The target is an EfeO-type cupredoxin-like domain-containing protein.

Target sequence: MLMLFLIATDVVAQTPEFEIEIREHLFYPSELRIPAGQKIKLIIRNLDATPEEFESYELNREKVIVGNSQGIVFIGPLKAGEYPFFGEFNPKTAQGKVIVE

Starting antibody Fv, with heavy and light chains each numbered sequentially: VH: EVQLLESGGGLVQPGGSLRLSCAASGFTFSDYIMSWVRQAPGKGLEWVSSIGKDGSKTYYADSVKGRFTISRDNSKNTLYLQMNSLRAEDTAVYYCARGERGGGRPTGALDVWGQGTTVTVSS VL: QAVLTQPASLSASPGASASLTCTLRSGINVGGYTIYWYQQKPGSPPQYLLRYTTEDYKQQGSGVPSRFSGSKDASANAGILLISGLQSEDEADYYCMIIHDGGRVFGGGTKLTVL

Modelled complex:
């Protein structure tokens, strides 16, 4: 009688992660492409010494990112489309959008 | 004068449906995100739902998700809340509230509120 | 655990100051949020008072007297509404709010009594 021991590894679903940097009062990238229909972990790294905000009407999100720190914002699942965001501390320069496809 | 006027509240049995309306005037309705907030008798404020400017993006509290549907008709300056499968805990005054405009301003404030319409869910 | 916690009641004398707290639960930090404040008098809808992000980024609601002001207490993980020079008409329920995880979250409210 052959006894086979199988080592099963559970597949752990991972929330896709995307990164935005803030430097010189600009978002990089300014256009972020993400898949529709999934929850997304957005990591926002503020490389400026001053605070900035990730703010979006269309995402229903508002988060302050302290200077020289990072913040985490979860978004989605989202329908395909464009979702503008901006920084209230530097609204003339800190602009971007999430493109959901 | 900026005004929001809710209507459509009433008495309904559990499992029933109601449709609330909010008539907006005195501002460019299509420029604003709109919300519903409710208040059960003797209780605090509870956000129910929000809808984006063109109506394509909707958000719901977990307590109403799947049962309530927010919509808007920008040509009629009217916000709607379709409430299905009503429960006793949905009994509340329902307020229509206007969000702030975008374009370099925070989006969170509910700066104009209606007088509310009362929904009572009782057998 | 509630996202925002406010004391249920607070009393203060006319002419004094009242400091109303709005404490965020552990795991989220007041520094990452704009705190919105609303006043509600009996039989009336809420009215927007003000919002506070930092001293440089704050807004008073239309017609709201300057004796209403906002701040944060980082060590308490809390937003603060300060009402100075209390008047009898300041007797009301006060709610804080934040935008969190794609929703608006209200505190439970504080009943302020002026006596």
């Amino acid at each position: 009688m052959l006894m086979l021991f199988l080592i099963a590894t559970d597949v752990v679903a991972q929330t896709p992660e995307f990164e935005i940097e803030i430097r010189e009062h600009l978002f990089y990238p300014s256009e972020l492409r993400i898949p529709a229909g999934q929850k997304i972990k957005l990591i926002i790294r503020n490389l400026d010494a001053t605070p900035e905000e990730f703010e979006s009407y269309e995402l229903n999100r508002e988060k302050v990112i302290v200077g020289n720190s990072q913040g985490i914002v979860f978004i989605g699942p989202l329908k395909a489309g464009e979702y503008p965001f901006f920084g209230e501390f530097n609204p003339k320069t800190a602009q971007g959008k999430v493109i959901v496809e | 004068e900026v005004q929001l006027l809710e209507s459509g509240g009433g008495l309904v049995q559990p499992g029933g449906s109601l449709r609330l309306s909010c008539a907006a005037s005195g501002f460019t309705f299509s420029d604003y995100i709109m919300s519903w907030v409710r208040q059960a008798p003797g209780k605090g404020l509870e956000w129910v739902s929000s809808i984006g400017k063109d109506g394509s993006k909707t958000y719901y509290a977990d307590s109403v998700k799947g049962r309530f549907t927010i919509s808007r008709d920008n040509s009629k300056n009217t916000l709607y809340l379709q409430m299905n499968s009503l429960r006793a805990e949905d009994t509340a005054v329902y307020y229509c509230a206007r969000g702030e405009r975008g374009g370099g301003r925070p989006t969170g404030a509910l700066d104009v509120w209606g007088q509310g319409t009362t929904v009572t869910v009782s057998s | 655990q509630a996202v925002l916690t406010q004391p249920a009641s607070l009393s203060a004398s006319p002419g004094a100051s009242a400091s109303l707290t709005c404490t965020l639960r552990s795991g989220i930090n007041v520094g990452g949020y704009t705190i919105y404040w609303y006043q509600q008098k009996p039989g009336s809808p809420p009215q927007y008072l003000l919002r506070y992000t930092t001293e440089d980024y704050k807004q008073q609601g239309s017609g709201v007297p300057s004796r209403f002001s906002g701040s944060k207490d980082a060590s308490a993980n809390a937003g603060i509404l300060l009402i100075s020079g209390l008047q009898s008409e300041d007797e009301a329920d006060y709610y804080c709010m934040i935008i969190h995880d794609g929703g608006r979250v209200f505190g439970g409210g504080t009943k302020l009594t002026v006596l």

All structures and binding outcomes here are predicted by computation, not measured in a lab.

## Round 1: Light Thr53

Q: Does changing light threonine 53 to alanine compromise binding relative to the start?

A: No, it is a predicted improvement, and the edit carries forward. Both side chains rest against target Phe89. Alanine may suit that aromatic ring because it offers a small nonpolar surface with no hydroxyl to accommodate.

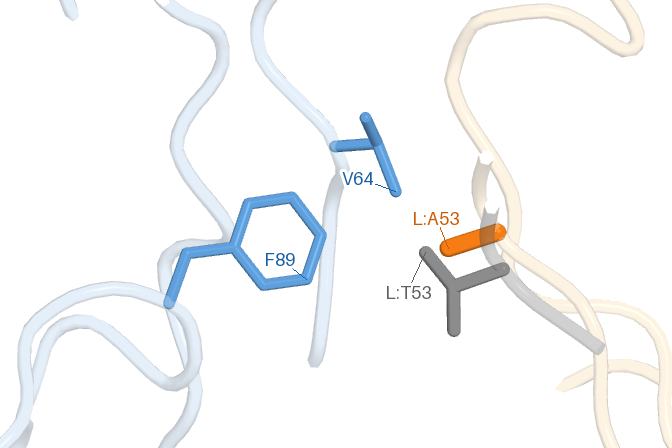
Light threonine 53 to alanine near target Val64 and Phe89, with the old side chain gray, the new one orange and target residues blue. Each close-up shows one of several predicted models, with close polar atoms joined by dashes; the description keeps to bonds found in a majority of the models.

## Round 2: Heavy Gly108 and light Gly31

Q: What happens to affinity with heavy glycine 108 to serine plus light glycine 31 to alanine?

A: Predicted affinity rises, and both edits stay. Heavy Gly108 only grazes target Glu55 and Glu62, whereas serine hydrogen-bonds to both. Light residue 31 still just brushes target Val64 and Val66. A hydroxyl pairing with carboxylates is the likelier explanation, though neither edit is tested alone.

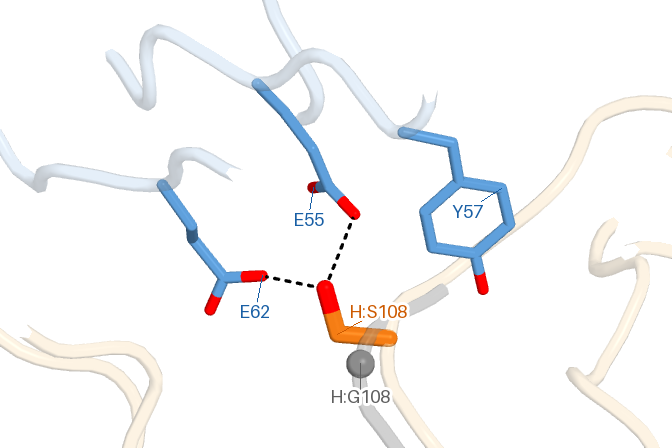
Heavy glycine 108 to serine, with target Glu55, Tyr57 and Glu62.

## Round 3: Light Arg104

Q: Would light arginine 104 to histidine be worth keeping?

A: Not especially. Computed binding barely changes, so arginine stays. Either residue makes only glancing contact with target Asn60, which suggests little is at stake in this swap.

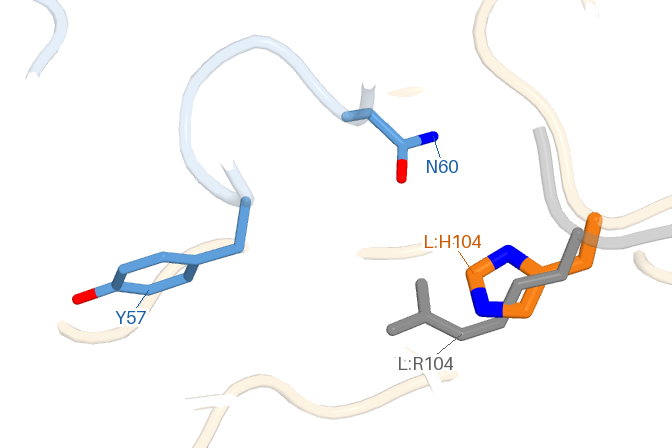
Light arginine 104 to histidine, with target Tyr57 and Asn60.

## Round 4: Light Tyr57

Q: Would light tyrosine 57 to isoleucine make binding worse or better?

A: Far worse in the model, so tyrosine stays. Its ring lies against target Pro51 and Phe89, while isoleucine reaches only Phe89. Light Ala53 and heavy Tyr59 lose packing too. A broad, flat ring appears to span this patch better than a shorter, branched side chain.

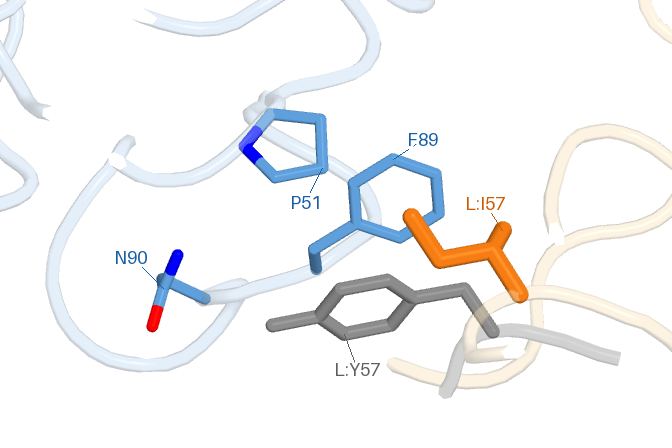
Light tyrosine 57 to isoleucine, with target Pro51, Phe89 and Asn90.

## Round 5: Heavy Lys57 and Gly102

Q: What do heavy lysine 57 to threonine and heavy glycine 102 to arginine do to binding?

A: They strengthen predicted binding, and both carry forward. Threonine gives up lysine's salt bridge to target Glu58 and its contacts with target Glu82 and Tyr83, but the backbones of heavy Ile51 and Gly52 gain hydrogen bonds to target Tyr57. Heavy residue 102 has no lasting contact either way. The shorter threonine may let its loop settle around the target's tyrosine, but the credit belongs to the pair.

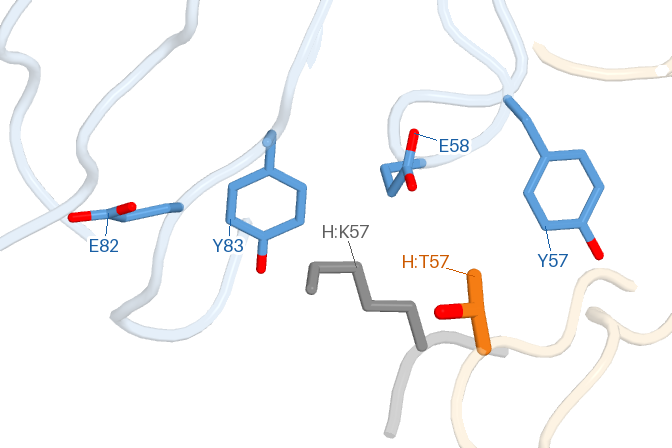
Heavy lysine 57 to threonine, with target Tyr57, Glu58, Glu82 and Tyr83.

## Round 6: Light Ile99

Q: Does light isoleucine 99 to lysine compromise binding relative to the best design so far?

A: No, modelled binding improves, and lysine is kept. Isoleucine sits against target Arg61 and Glu62. Lysine lies along target Asn60 and Glu62 and hydrogen-bonds to Asn60, so it seems to supply both packing and a useful polar tip. Heavy Thr57 and Tyr59 also gain hydrogen bonds to target Tyr57.

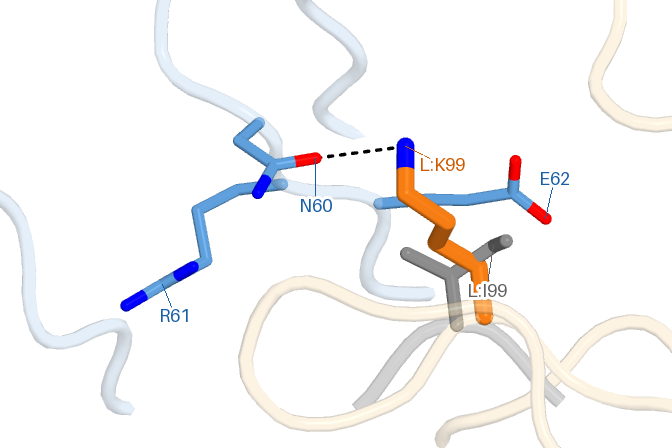
Light isoleucine 99 to lysine, with target Asn60, Arg61 and Glu62.

## Round 7: Heavy Arg105 and Pro106

Q: How does affinity respond to heavy arginine 105 to methionine with heavy proline 106 to lysine?

A: Predicted affinity drops sharply, and neither edit is kept. Arginine presses against target Phe86 and Pro91 and hydrogen-bonds to the Pro91 backbone, while methionine finds no stable contact. Lysine trades proline's faint contacts for packing against target Tyr57. Either edit could be responsible.

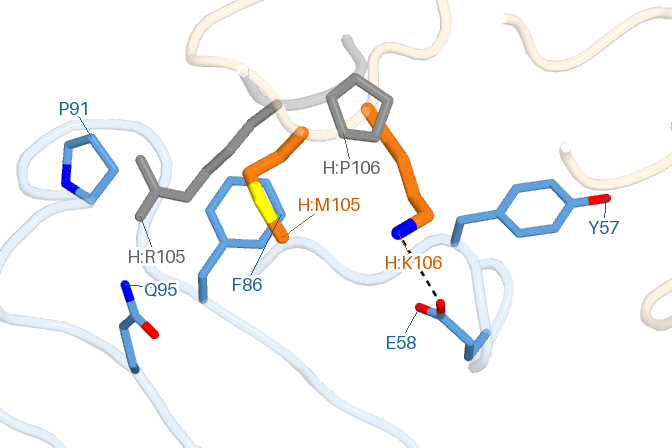
Heavy arginine 105 to methionine and proline 106 to lysine, with target Tyr57, Phe86 and Pro91.

## Round 8: Heavy Arg105 and light Tyr33

Q: If heavy arginine 105 to leucine and light tyrosine 33 to glycine were adopted, would they be worth keeping?

A: No, computed binding declines steeply. Leucine retains the packing against target Phe86 and Pro91 but cannot make arginine's hydrogen bond. Glycine loses a slight contact with target Lys63 and may loosen its own loop. The two effects cannot be separated here.

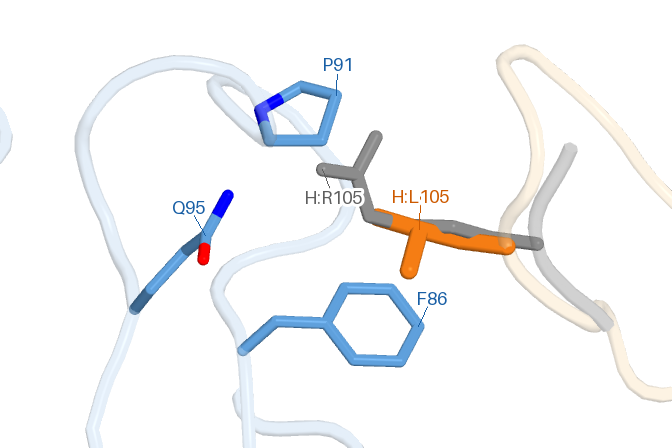
Heavy arginine 105 to leucine, with target Phe86, Pro91 and Gln95.

## Round 9: Heavy Arg105 and Thr107

Q: Would heavy arginine 105 to asparagine plus heavy threonine 107 to proline make a worse binder or a better one?

A: A much worse one, by prediction, so both are dropped. Asparagine touches target Phe86 but no longer reaches Pro91. Proline loses threonine's faint contact with target Glu88 and could reshape the loop. Three poor results without heavy Arg105 suggest it matters, although each involves a second edit.

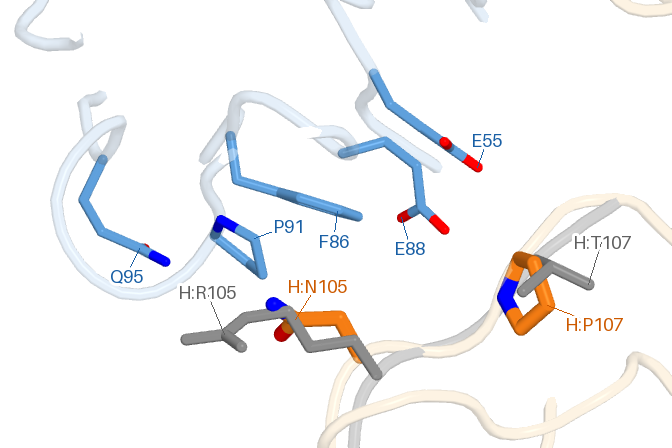
Heavy arginine 105 to asparagine and threonine 107 to proline, with target Glu55, Phe86, Glu88 and Pro91.

## Round 10: Heavy Gly52

Q: What does heavy glycine 52 to phenylalanine do to binding?

A: It weakens predicted binding, so glycine stays. The new ring meets target Tyr57, but the backbone hydrogen bonds from heavy residues 51, 52 and 57 to that tyrosine all disappear. The added bulk probably blocks the close approach they need.

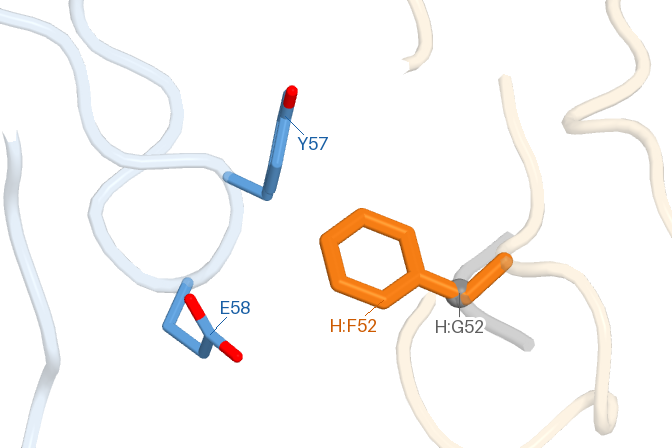
Heavy glycine 52 to phenylalanine, with target Tyr57 and Glu58.

## Round 11: Light Tyr33 and Gly102

Q: Do light tyrosine 33 to asparagine and light glycine 102 to serine compromise binding?

A: Yes, modelled binding suffers, and both are set aside. Asparagine loses a marginal contact with target Lys63, while serine preserves the backbone hydrogen bond to target Asn60. Light Asp101 even gains one to target Arg61, so the contacts do not readily explain the decline.

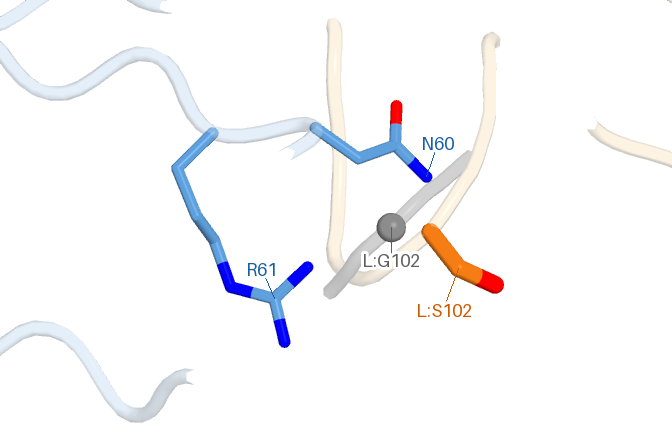
Light glycine 102 to serine, with target Asn60 and Arg61.

## Round 12: Light Thr54

Q: What happens to affinity with light threonine 54 to isoleucine?

A: Computed affinity falls, and threonine stays. Isoleucine sits against target Pro51, which threonine only skims. That extra contact leaves the loss unexplained.

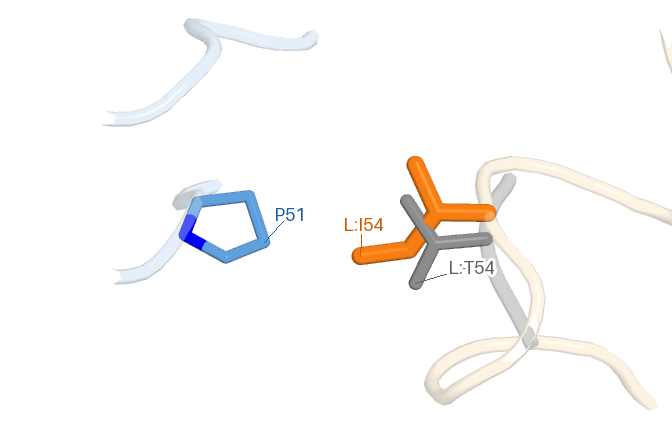
Light threonine 54 to isoleucine, with target Pro51.

## Round 13: Light Thr34 and Lys99

Q: Would light threonine 34 to serine and light lysine 99 to leucine be worth adopting?

A: No, predicted binding declines. Serine retains threonine's hydrogen bond to target Glu53. Leucine covers target Asn60, Arg61 and Glu62 but lacks lysine's hydrogen bond to Asn60. The heavy-chain hydrogen bonds to target Tyr57 gained in round 6 vanish too, which casts suspicion on leucine.

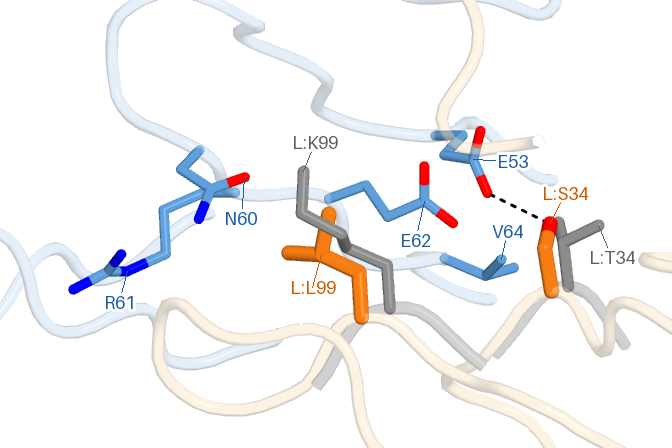
Light threonine 34 to serine and lysine 99 to leucine, with target Glu53, Asn60, Arg61 and Glu62.

## Round 14: Heavy Pro106

Q: On its own, would heavy proline 106 to lysine make binding worse or better?

A: Far worse in the prediction, so proline stays. Proline only brushes target Glu55, Phe86 and Glu88, and lysine just Glu88. Yet heavy Ile51, Gly52 and Thr57 lose their backbone hydrogen bonds to target Tyr57. Proline's rigidity may hold a loop shape that the wider interface needs. This edit alone could account for round 7.

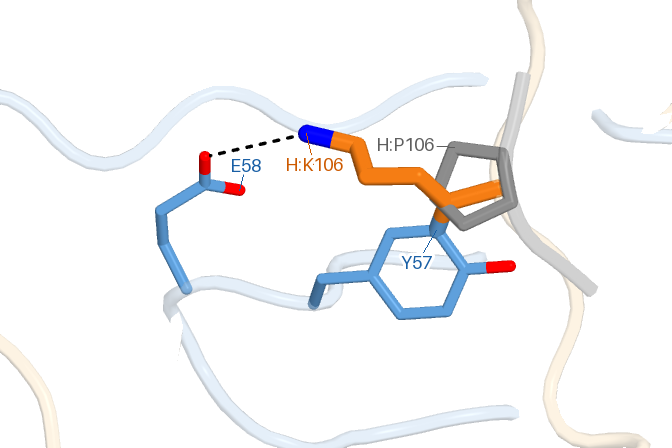
Heavy proline 106 to lysine, with target Tyr57 and Glu58.

## Round 15: Light Thr34

Q: What does light threonine 34 to serine do to binding by itself?

A: Nothing notable. Predicted binding holds steady, and the best design so far is unchanged. Both residues hydrogen-bond to target Glu53, so threonine's methyl group seems dispensable. That points to leucine as the cause of the decline in round 13.

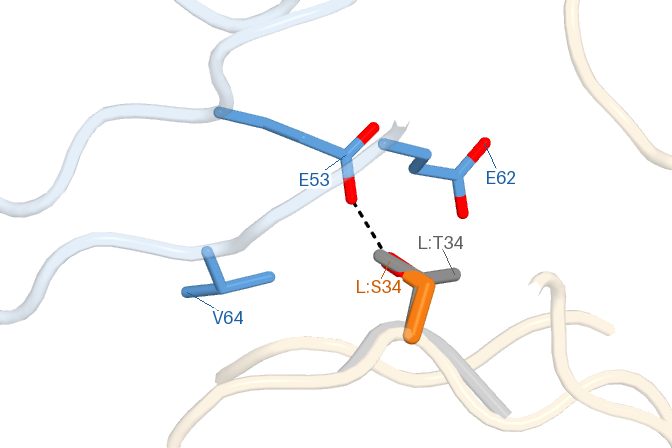
Light threonine 34 to serine, with target Glu53, Glu62 and Val64.

## What the target wants

The best design overall comes from round 6 and is predicted to bind far better than the start. It carries heavy Thr57, Arg102 and Ser108 with light Ala31, Ala53 and Lys99.

Final sequence: VH: EVQLLESGGGLVQPGGSLRLSCAASGFTFSDYIMSWVRQAPGKGLEWVSSIGKDGSTTYYADSVKGRFTISRDNSKNTLYLQMNSLRAEDTAVYYCARGERRGGRPTSALDVWGQGTTVTVSS VL: QAVLTQPASLSASPGASASLTCTLRSGINVAGYTIYWYQQKPGSPPQYLLRYATEDYKQQGSGVPSRFSGSKDASANAGILLISGLQSEDEADYYCMIKHDGGRVFGGGTKLTVL

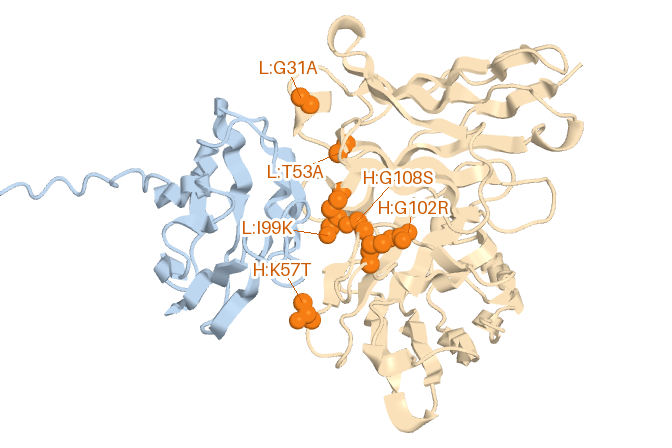
The final complex, with the target pale blue, the binder pale orange and side chains that differ from the start as orange spheres.

The predictions favor close backbone contact around target Tyr57, with glycine at heavy 52 and possibly a short side chain at heavy 57. At target Pro51 and Phe89, they favor an aromatic ring at light 57, with a small nonpolar residue at light 53 beside Phe89.

The target's polar stretch appears to prefer hydrogen-bond donors: lysine at light 99 for Asn60, threonine or serine at light 34 for Glu53, and probably serine at heavy 108 for Glu62. The models also favor proline at heavy 106 and, less certainly, arginine at heavy 105 across target Phe86 and Pro91.

They disfavor bulk at heavy 52, lysine at heavy 106, isoleucine at light 54 or 57, and purely hydrophobic side chains at light 99. Extra packing is a poor predicted trade wherever it costs the hydrogen bonds around target Tyr57.